# Tuning an antibody against single-stranded DNA-binding protein

The target is single-stranded DNA-binding protein, which coats exposed DNA strands. The site lies mostly on its β-strands and mixes charged, aromatic and aliphatic side chains.

Target sequence: MNAMNNFSVTGYICKDADVKNFDKAAIARFGIIIKHSERRGNETVTVSSILSLETWVKKEDTATLELLKKGKEVTVEGFFKPESYTKDGKNVMVLKNIATKVTPCVRDKKQDGPKEEKKKVSIQY

Starting antibody Fv: VH: QVQLVESGGGVVQPGRSLRLSCAASGFSLYSGDMHWVRQAPGKGLEWVAVIFDVYDPKYYADSVKGRFTISRDNSKNTLYLQMNSLRAEDTAVYYCAREEELEFTLVYMMDIWGQGTMVTVSS VL: DIQMTQSPSTLSASVGDRVTITCRASQSVIDNLAWYQQKPGKAPKLLIYKASNLHSGVPLRFSGSGSGTEFTLTISSLQPDDFATYYCQQSYYEETFGQGTKVEIK

The predicted pose of the binder on its target:
């Protein structure tokens, strides 16, 4: 039985993934922008951070590779791969984030903006 | 300070086996992908094998596929190359090398190399 | 199998010369190309990664360019420390190296 080691995060792909190809598989390495709100006094401030990830995909899984393009909003599930070693008598820790599943994030459409179609005055929030 | 040190080279007869070791210090072998690259005397570099840090996928050059096996032991922070059915054309200096980790921008390059260990296959 | 072909195989040059080495891939490797320098009896040293980025500590006289199937390493003014053998390496597929270019003193 495996111990519990899972994460799930939603964010935007910050640039097209770096991909390396083999006969039946590819490895993709990418970053996602994660945002959260913090309260500071009477203000709410949005803070952004970048999470580095990697995933192995089967060669035929072109759908996953297309999700790893700049600007795509995705939900990533995976696990943490912590590494530790001794340097100069002290422990040093490096954390890798391994994606096991990447899915598109589906959200309600905004009722604003330049959507074509019949006249609708778009509202920017 | 990061370092890779190869050992286990020597002179062996064709058809025999040899196991090379690559001891890492200053970093974990599971923190990046590890490669073996060889160079025959007076010749250019030839990639031999890679083991990836996630799930341990392994890939080999066609010239060694089926004869060589790459592996690693986390408890000893050591990379191995098991070389079976050795041939004269396997005579080379064998290097282990590590890909550099860059934060979120991943690149595929070998920035840390060991000093190499010589393998000679002759009668 | 992807082949990497360097030219020339050997190049004689003097200190101060501009040196250009070409690497051609048998099919596109996008920009996943690195350049290495190797001196006799030493391990290779990374110079350029991702076609055009200088690795830390590499002198500014080194530069890389190209994408797809054609790549160039340039040394703008050759120094005594630059006499060595240079290899290109693609990593878009399973790694393959060019056959090397030896830069010799004229």
């Amino acid at each position: 039985m495996n111990a519990m080691n899972n994460f799930s995060v939603t964010g935007y792909i910050c640039k097209d993934a770096d991909v390396k190809n083999f006969d039946k598989a590819a490895i993709a390495r990418f970053g996602i922008i994660i945002k959260h709100s913090e309260r500071r006094g009477n203000e709410t401030v949005t803070v952004s951070s970048i999470l580095s990830l990697e995933t192995w995909v089967k060669k035929e899984d072109t759908a996953t590779l297309e999700l790893l393009k700049k600007g795509k909003e995705v939900t990533v599930e995976g696990f943490f791969k912590p590494e530790s070693y001794t340097k100069d008598g002290k422990n040093v820790m490096v954390l890798k984030n391994i994606a096991t599943k990447v899915t598109p994030c589906v959200r309600d459409k905004k009722q604003d903006g330049p959507k074509e179609e019949k006249k609708k005055v778009s509202i920017q929030y | 300070q990061v370092q890779l040190v190869e050992s286990g080279g020597g002179v062996v007869q064709p058809g025999r086996s040899l196991r090379l070791s690559c001891a890492a210090s200053g970093f974990s072998l599971y923190s990046g992908d590890m490669h073996w690259v060889r160079q025959a005397p007076g010749k250019g570099l030839e990639w031999v094998a890679v083991i990836f840090d996630v799930y341990d996928p392994k890939y080999y050059a066609d010239s060694v596929k089926g004869r060589f096996t790459i592996s690693r032991d986390n408890s000893k922070n050591t990379l191995y190359l098991q070389m079976n059915s050795l041939r004269a054309e396997d005579t080379a200096v064998y290097y282990c090398a590590r890909e550099e980790e860059l934060e979120f921008t991943l690149v595929y390059m070998m920035d840390i190399w060991g000093q190499g260990t010589m393998v000679t296959v002759s009668s | 199998d992807i082949q990497m072909t360097q030219s020339p195989s050997t190049l004689s040059a003097s200190v101060g010369d501009r040196v250009t080495i070409t690497c051609r891939a048998s099919q596109s490797v996008i920009d996943n190309l690195a350049w290495y320098q190797q001196k006799p009896g030493k391990a290779p040293k990374l110079l350029i990664y991702k076609a055009s980025n200088l690795h830390s500590g590499v002198p500014l006289r080194f530069s890389g360019s190209g994408s797809g199937t054609e790549f160039t390493l340039t040394i703008s003014s050759l120094q005594p420390d630059d006499f060595a053998t240079y290899y290109c390496q693609q990593s878009y597929y399973e790694e393959t190296f060019g056959q090397g270019t030896k830069v010799e003193i004229k």

Every structure and binding effect here is computed, not measured. Numbering is sequential along each chain. Antibody residues are marked VH or VL, and unmarked residues belong to the target. Each round mutates the incumbent, the best design so far.

## Round 1

What happens when VH S28R in CDR-H1 is paired with VH Y59V in CDR-H2?

Prediction: Computed binding goes down. Originally, VH Ser28 hydrogen-bonds to Glu83 and rests against Tyr85, while VH Tyr59 lies against Phe22 and Trp56. Valine may be too short to reach those rings, or arginine too bulky to replace serine, but the mutant has no reliable model.

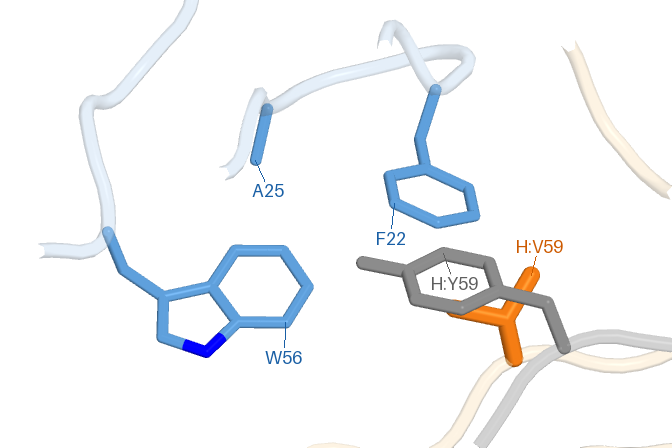
VH Y59V near Phe22 and Trp56, with the old side chain gray, the new one orange and target residues blue. Dashes in these pictures mark polar contacts in a single prediction; some don't hold up in repeat predictions, and the text doesn't count them.

## Round 2

How do VH V54F in CDR-H2 and VH L106D in CDR-H3 fare?

Prediction: The pair scores below the incumbent. VH Val54 ordinarily touches Ile98, and VH Leu106 lies against Arg29 while its backbone hydrogen-bonds to Asp18. The new geometry is uncertain, but phenylalanine could crowd Ile98, and aspartate could repel Asp18.

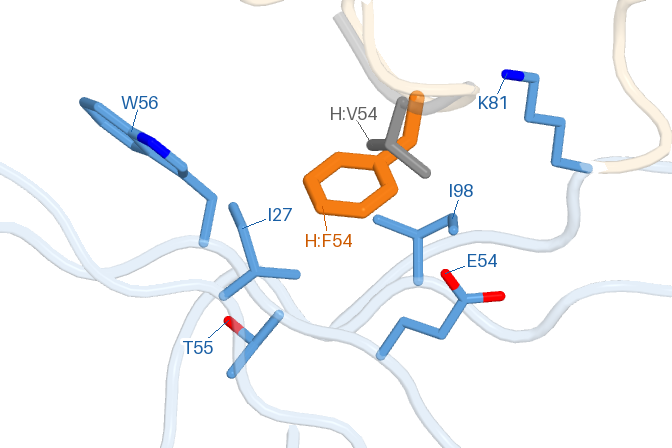
VH V54F with Trp56, Lys81 and Ile98.

## Round 3

What about VH L106F with VL K50R in CDR-L2?

Prediction: Computed binding is essentially unchanged, and the incumbent stays. Phenylalanine keeps VH position 106 hydrophobic, and arginine could preserve the salt bridge from VL Lys50 to Asp18. No dependable structure confirms either arrangement.

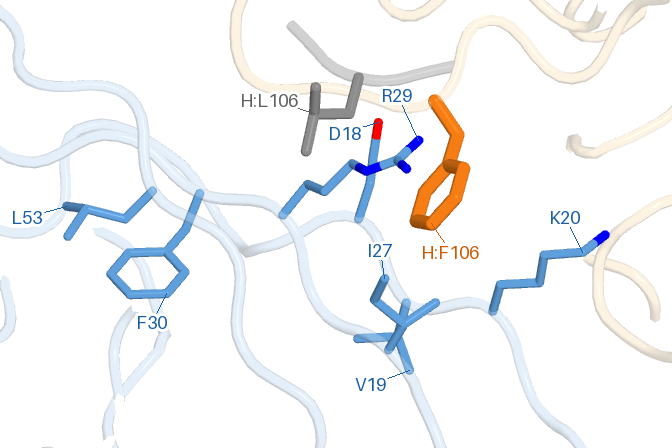
VH L106F with Asp18, Arg29 and Phe30.

## Round 4

What follows from VH Y59P plus VL N32W in CDR-L1?

Prediction: The calculation disfavors them. Proline removes the ring that meets Phe22 and Trp56 and may strain the backbone. Tryptophan adds bulk where VL Asn32 only grazes Val19. With the mutant's placement unresolved, either could be responsible.

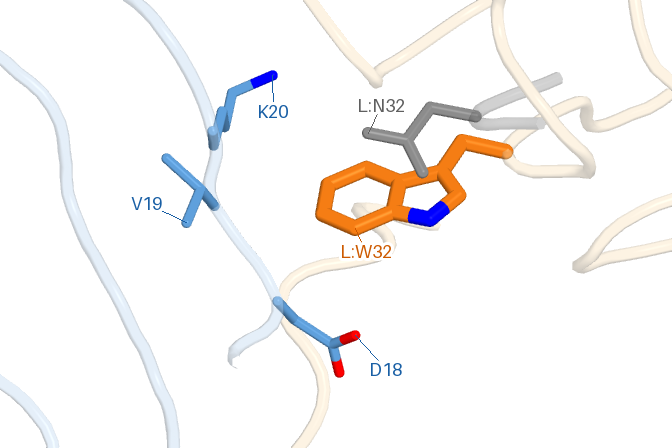
VL N32W with Asp18, Val19 and Lys20.

## Round 5

How does VH F27L in CDR-H1 fare alone?

Prediction: Computed binding goes up, and the mutation is carried forward. Both side chains only brush Tyr85, and VL Tyr92 loses its packing against Asn21, so the contacts do not explain the gain. Perhaps the smaller residue lets the loop settle better.

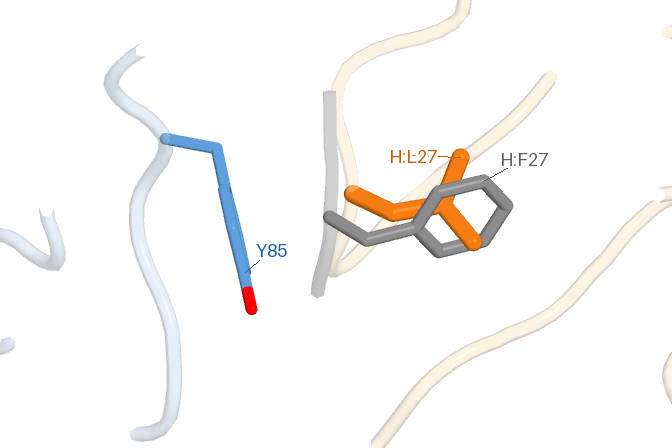
VH F27L with Tyr85.

## Round 6

What do VH Y59H and VL Y92I in CDR-L3 do together?

Prediction: They score far below the incumbent. VL Tyr92 hydrogen-bonds to Asn21 through its backbone, which a β-branched isoleucine might distort. Histidine offers Phe22 and Trp56 a smaller, more polar ring than VH Tyr59. Without a trustworthy pose, both explanations are tentative.

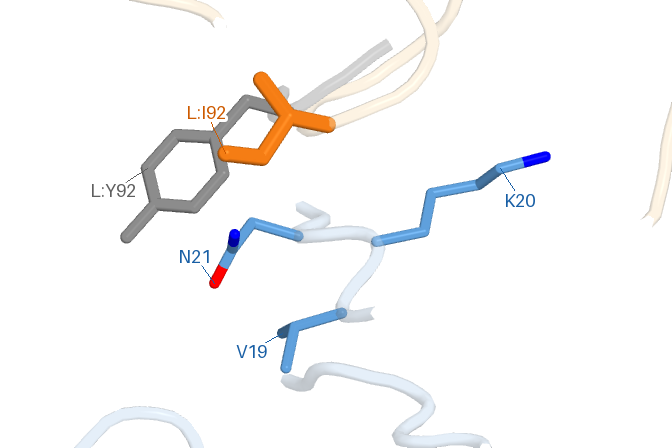
VL Y92I with Val19, Lys20 and Asn21.

## Round 7

What is the effect of VL E95L in CDR-L3?

Prediction: It is computed to be unfavorable. VL Glu95 forms a salt bridge with Lys20, which leucine cannot do. Losing that charge pair is the likely cause, although the mutant complex is poorly defined.

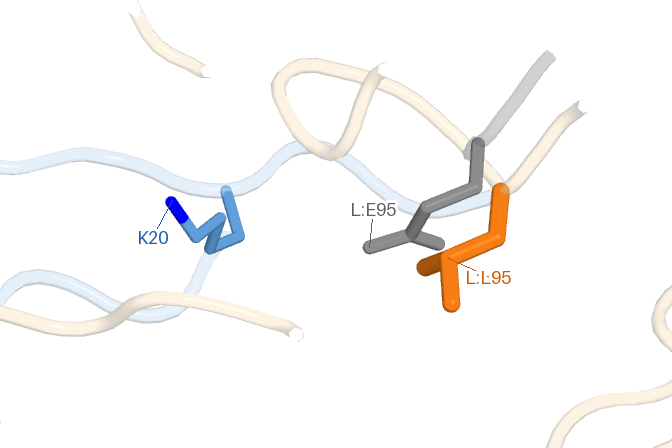
VL E95L with Lys20.

## Round 8

Where does VL N32Y place the design?

Prediction: Computed binding drops sharply. In the current incumbent, VL Asn32 hydrogen-bonds to the backbone of Val19. The new contacts are unknown, but a large ring probably cannot fit where this small amide does, which is also consistent with the tryptophan in round 4.

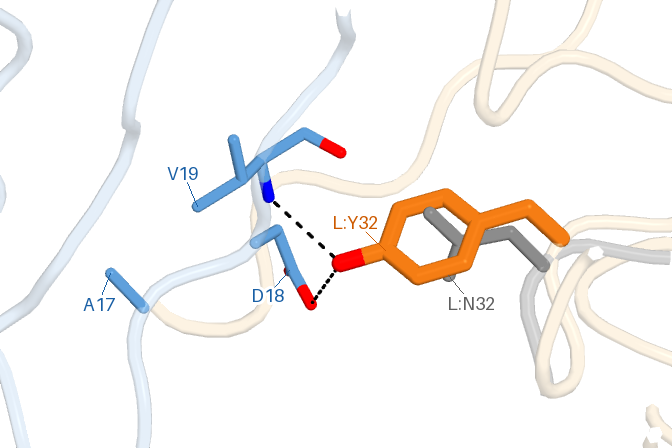
VL N32Y with Ala17, Asp18 and Val19.

## Round 9

What if the reversion VH L27F accompanies VH L106F?

Prediction: The combination is disfavored by the calculation. VH Leu106 now nestles against Lys15, Phe30, Gly31 and Ser52, and no reliable model shows how phenylalanine fits there. Since it is tolerated in the round 3 pair, undoing round 5 may be enough to explain the decline.

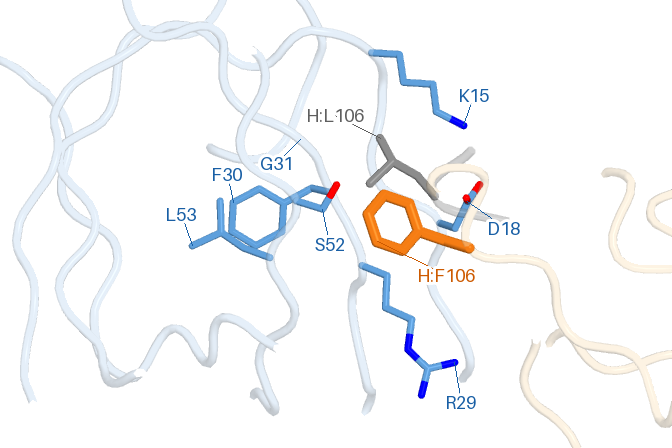
VH L106F with Lys15, Phe30, Gly31 and Ser52.

## Round 10

How does the design respond to VH F52L in CDR-H2?

Prediction: The mutation is computed to be strongly unfavorable. VH Phe52 sits against a hydrophobic cluster of Phe22, Ile27 and Trp56. Leucine is also hydrophobic, so the ring's size and flat face probably matter, though the mutant cannot be placed with confidence.

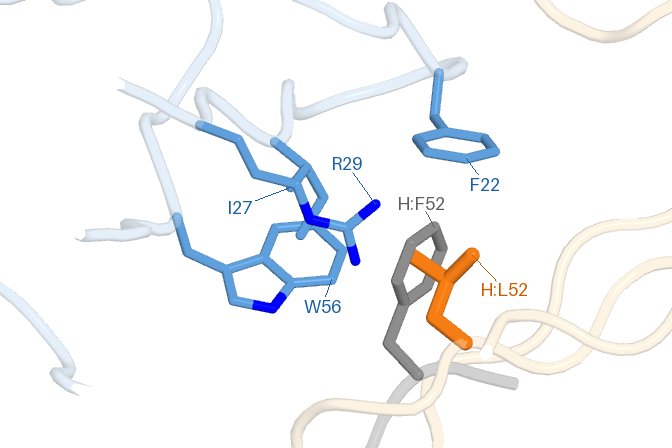
VH F52L with Phe22, Ile27 and Trp56.

## Round 11

What comes of VH L27F with VH F104D in CDR-H3?

Prediction: The pair scores about level with the incumbent and is not kept. VH position 27 still only skims Tyr85, and neither residue at VH position 104 holds a lasting target contact. Aspartate may offset the reversion, but the contacts do not show how.

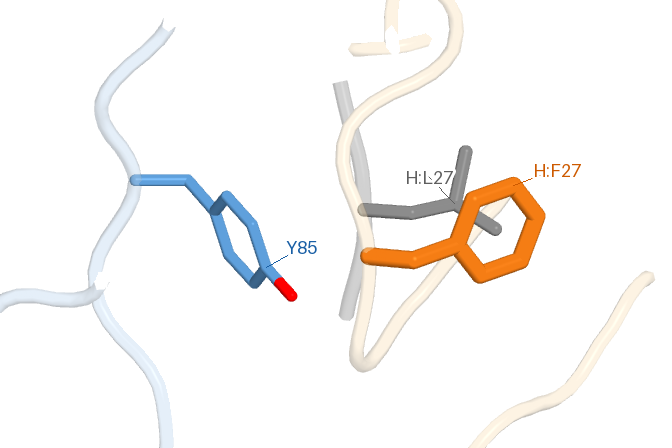
VH L27F with Tyr85.

## Round 12

How do VH L27V and VL E95D compare with the incumbent?

Prediction: They score far above it, and both are kept. VH Val27 packs against Tyr85, which leucine hardly reaches, and VL Asp95 retains the Lys20 salt bridge with a shorter side chain. Elsewhere, VH Ser28 regains its hydrogen bond to Glu83 and VH Tyr55 its packing with Trp56, while VH Glu99 loses a salt bridge to Lys20. The shorter residues may let the loops seat more closely, but neither mutation can be credited alone.

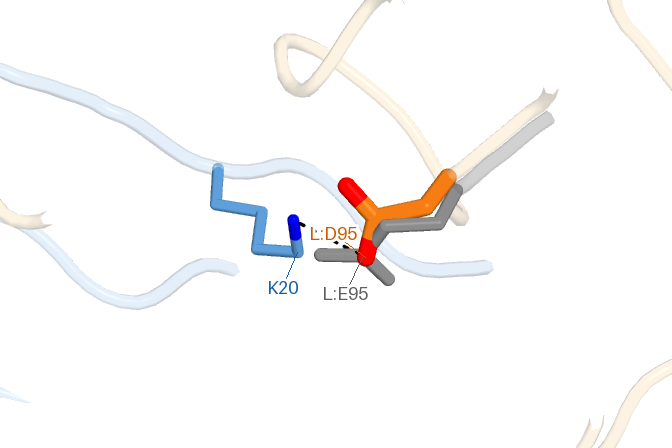
VL E95D with Lys20.

## Round 13

What results from VH Y108G in CDR-H3 with VL K50Y?

Prediction: Computed binding falls. Glycine gives up the packing of VH Tyr108 against Arg29, and VL Tyr50 touches Asp18 without lysine's salt bridge. VH Ser28 and VH Tyr30 also lose contacts with Glu83, as does VH Val54 with Lys81. New packing by VH Leu102 against Val94, and by VH Val107 against Lys20 and Arg29, apparently does not compensate.

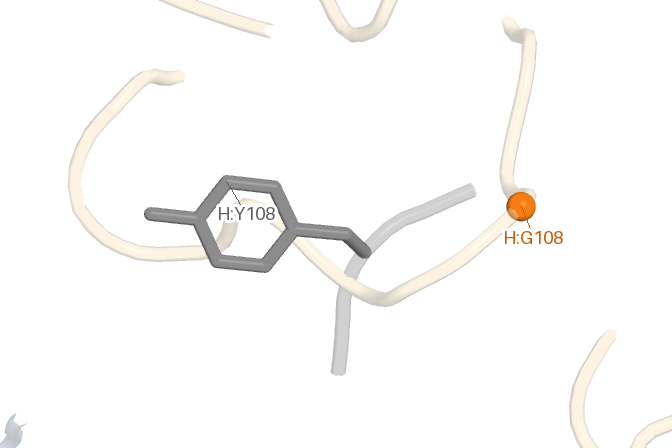
VH Y108G, with the old binder laid onto the new pose and no target residue close enough to draw.

## Round 14

What happens with VH P57R in CDR-H2 and VL S91Y in CDR-L3?

Prediction: The calculation favors the pair, and both are retained. VH Arg57 lies against Trp56, as proline does, while VL Tyr91 only grazes Asp18, Val19 and Lys20. VH Glu99 gains a salt bridge to Arg29. That bridge, or a cation–π interaction with Trp56, could contribute, but the mutations' effects cannot be separated.

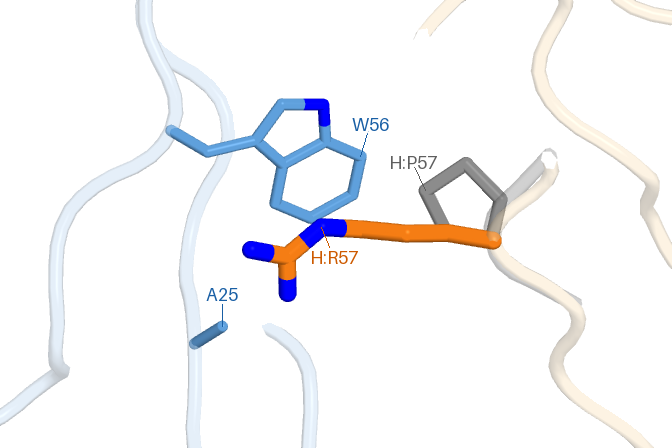
VH P57R with Ala25 and Trp56.

## The resulting design

The round 14 design is the overall best and scores far above the start. It carries VH F27V, VH P57R, VL S91Y and VL E95D, and its interface is predicted with confidence.

Final sequence: VH: QVQLVESGGGVVQPGRSLRLSCAASGVSLYSGDMHWVRQAPGKGLEWVAVIFDVYDRKYYADSVKGRFTISRDNSKNTLYLQMNSLRAEDTAVYYCAREEELEFTLVYMMDIWGQGTMVTVSS VL: DIQMTQSPSTLSASVGDRVTITCRASQSVIDNLAWYQQKPGKAPKLLIYKASNLHSGVPLRFSGSGSGTEFTLTISSLQPDDFATYYCQQYYYEDTFGQGTKVEIK

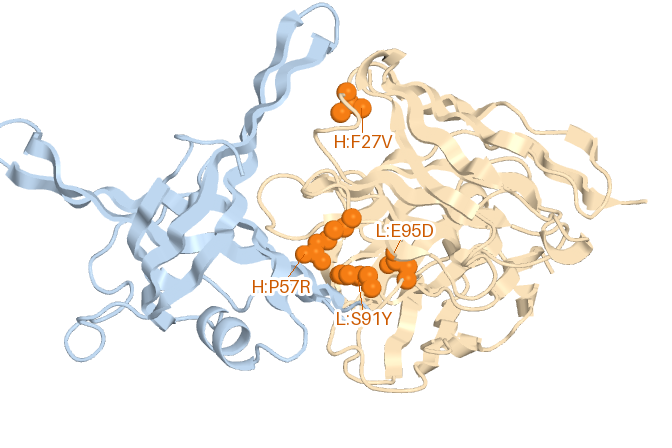
The final complex, with the target pale blue, the binder pale orange and side chains that differ from the start as orange spheres.

## What this target wants

The predictions favor aromatic side chains against Phe22 and Trp56. The case is clearest for VH Phe52. VH Tyr59 probably matters too, though it is only ever replaced alongside another mutation. Near Tyr85, they favor a smaller aliphatic residue over phenylalanine at VH position 27, beside the hydrogen bond from VH Ser28 to Glu83.

On the polar side, the favored design offers Lys20 an acid at VL position 95, Asp18 a base at VL position 50, and the Val19 backbone the small amide of VL Asn32. It keeps VH Tyr108 against Arg29 and a hydrophobic residue at VH position 106. VH Arg57 and VL Tyr91 are supported only as a pair.

The predictions argue most directly against losing the ring at VH position 52, adding one at VL position 32, or replacing the acid at VL position 95 with a hydrophobic side chain.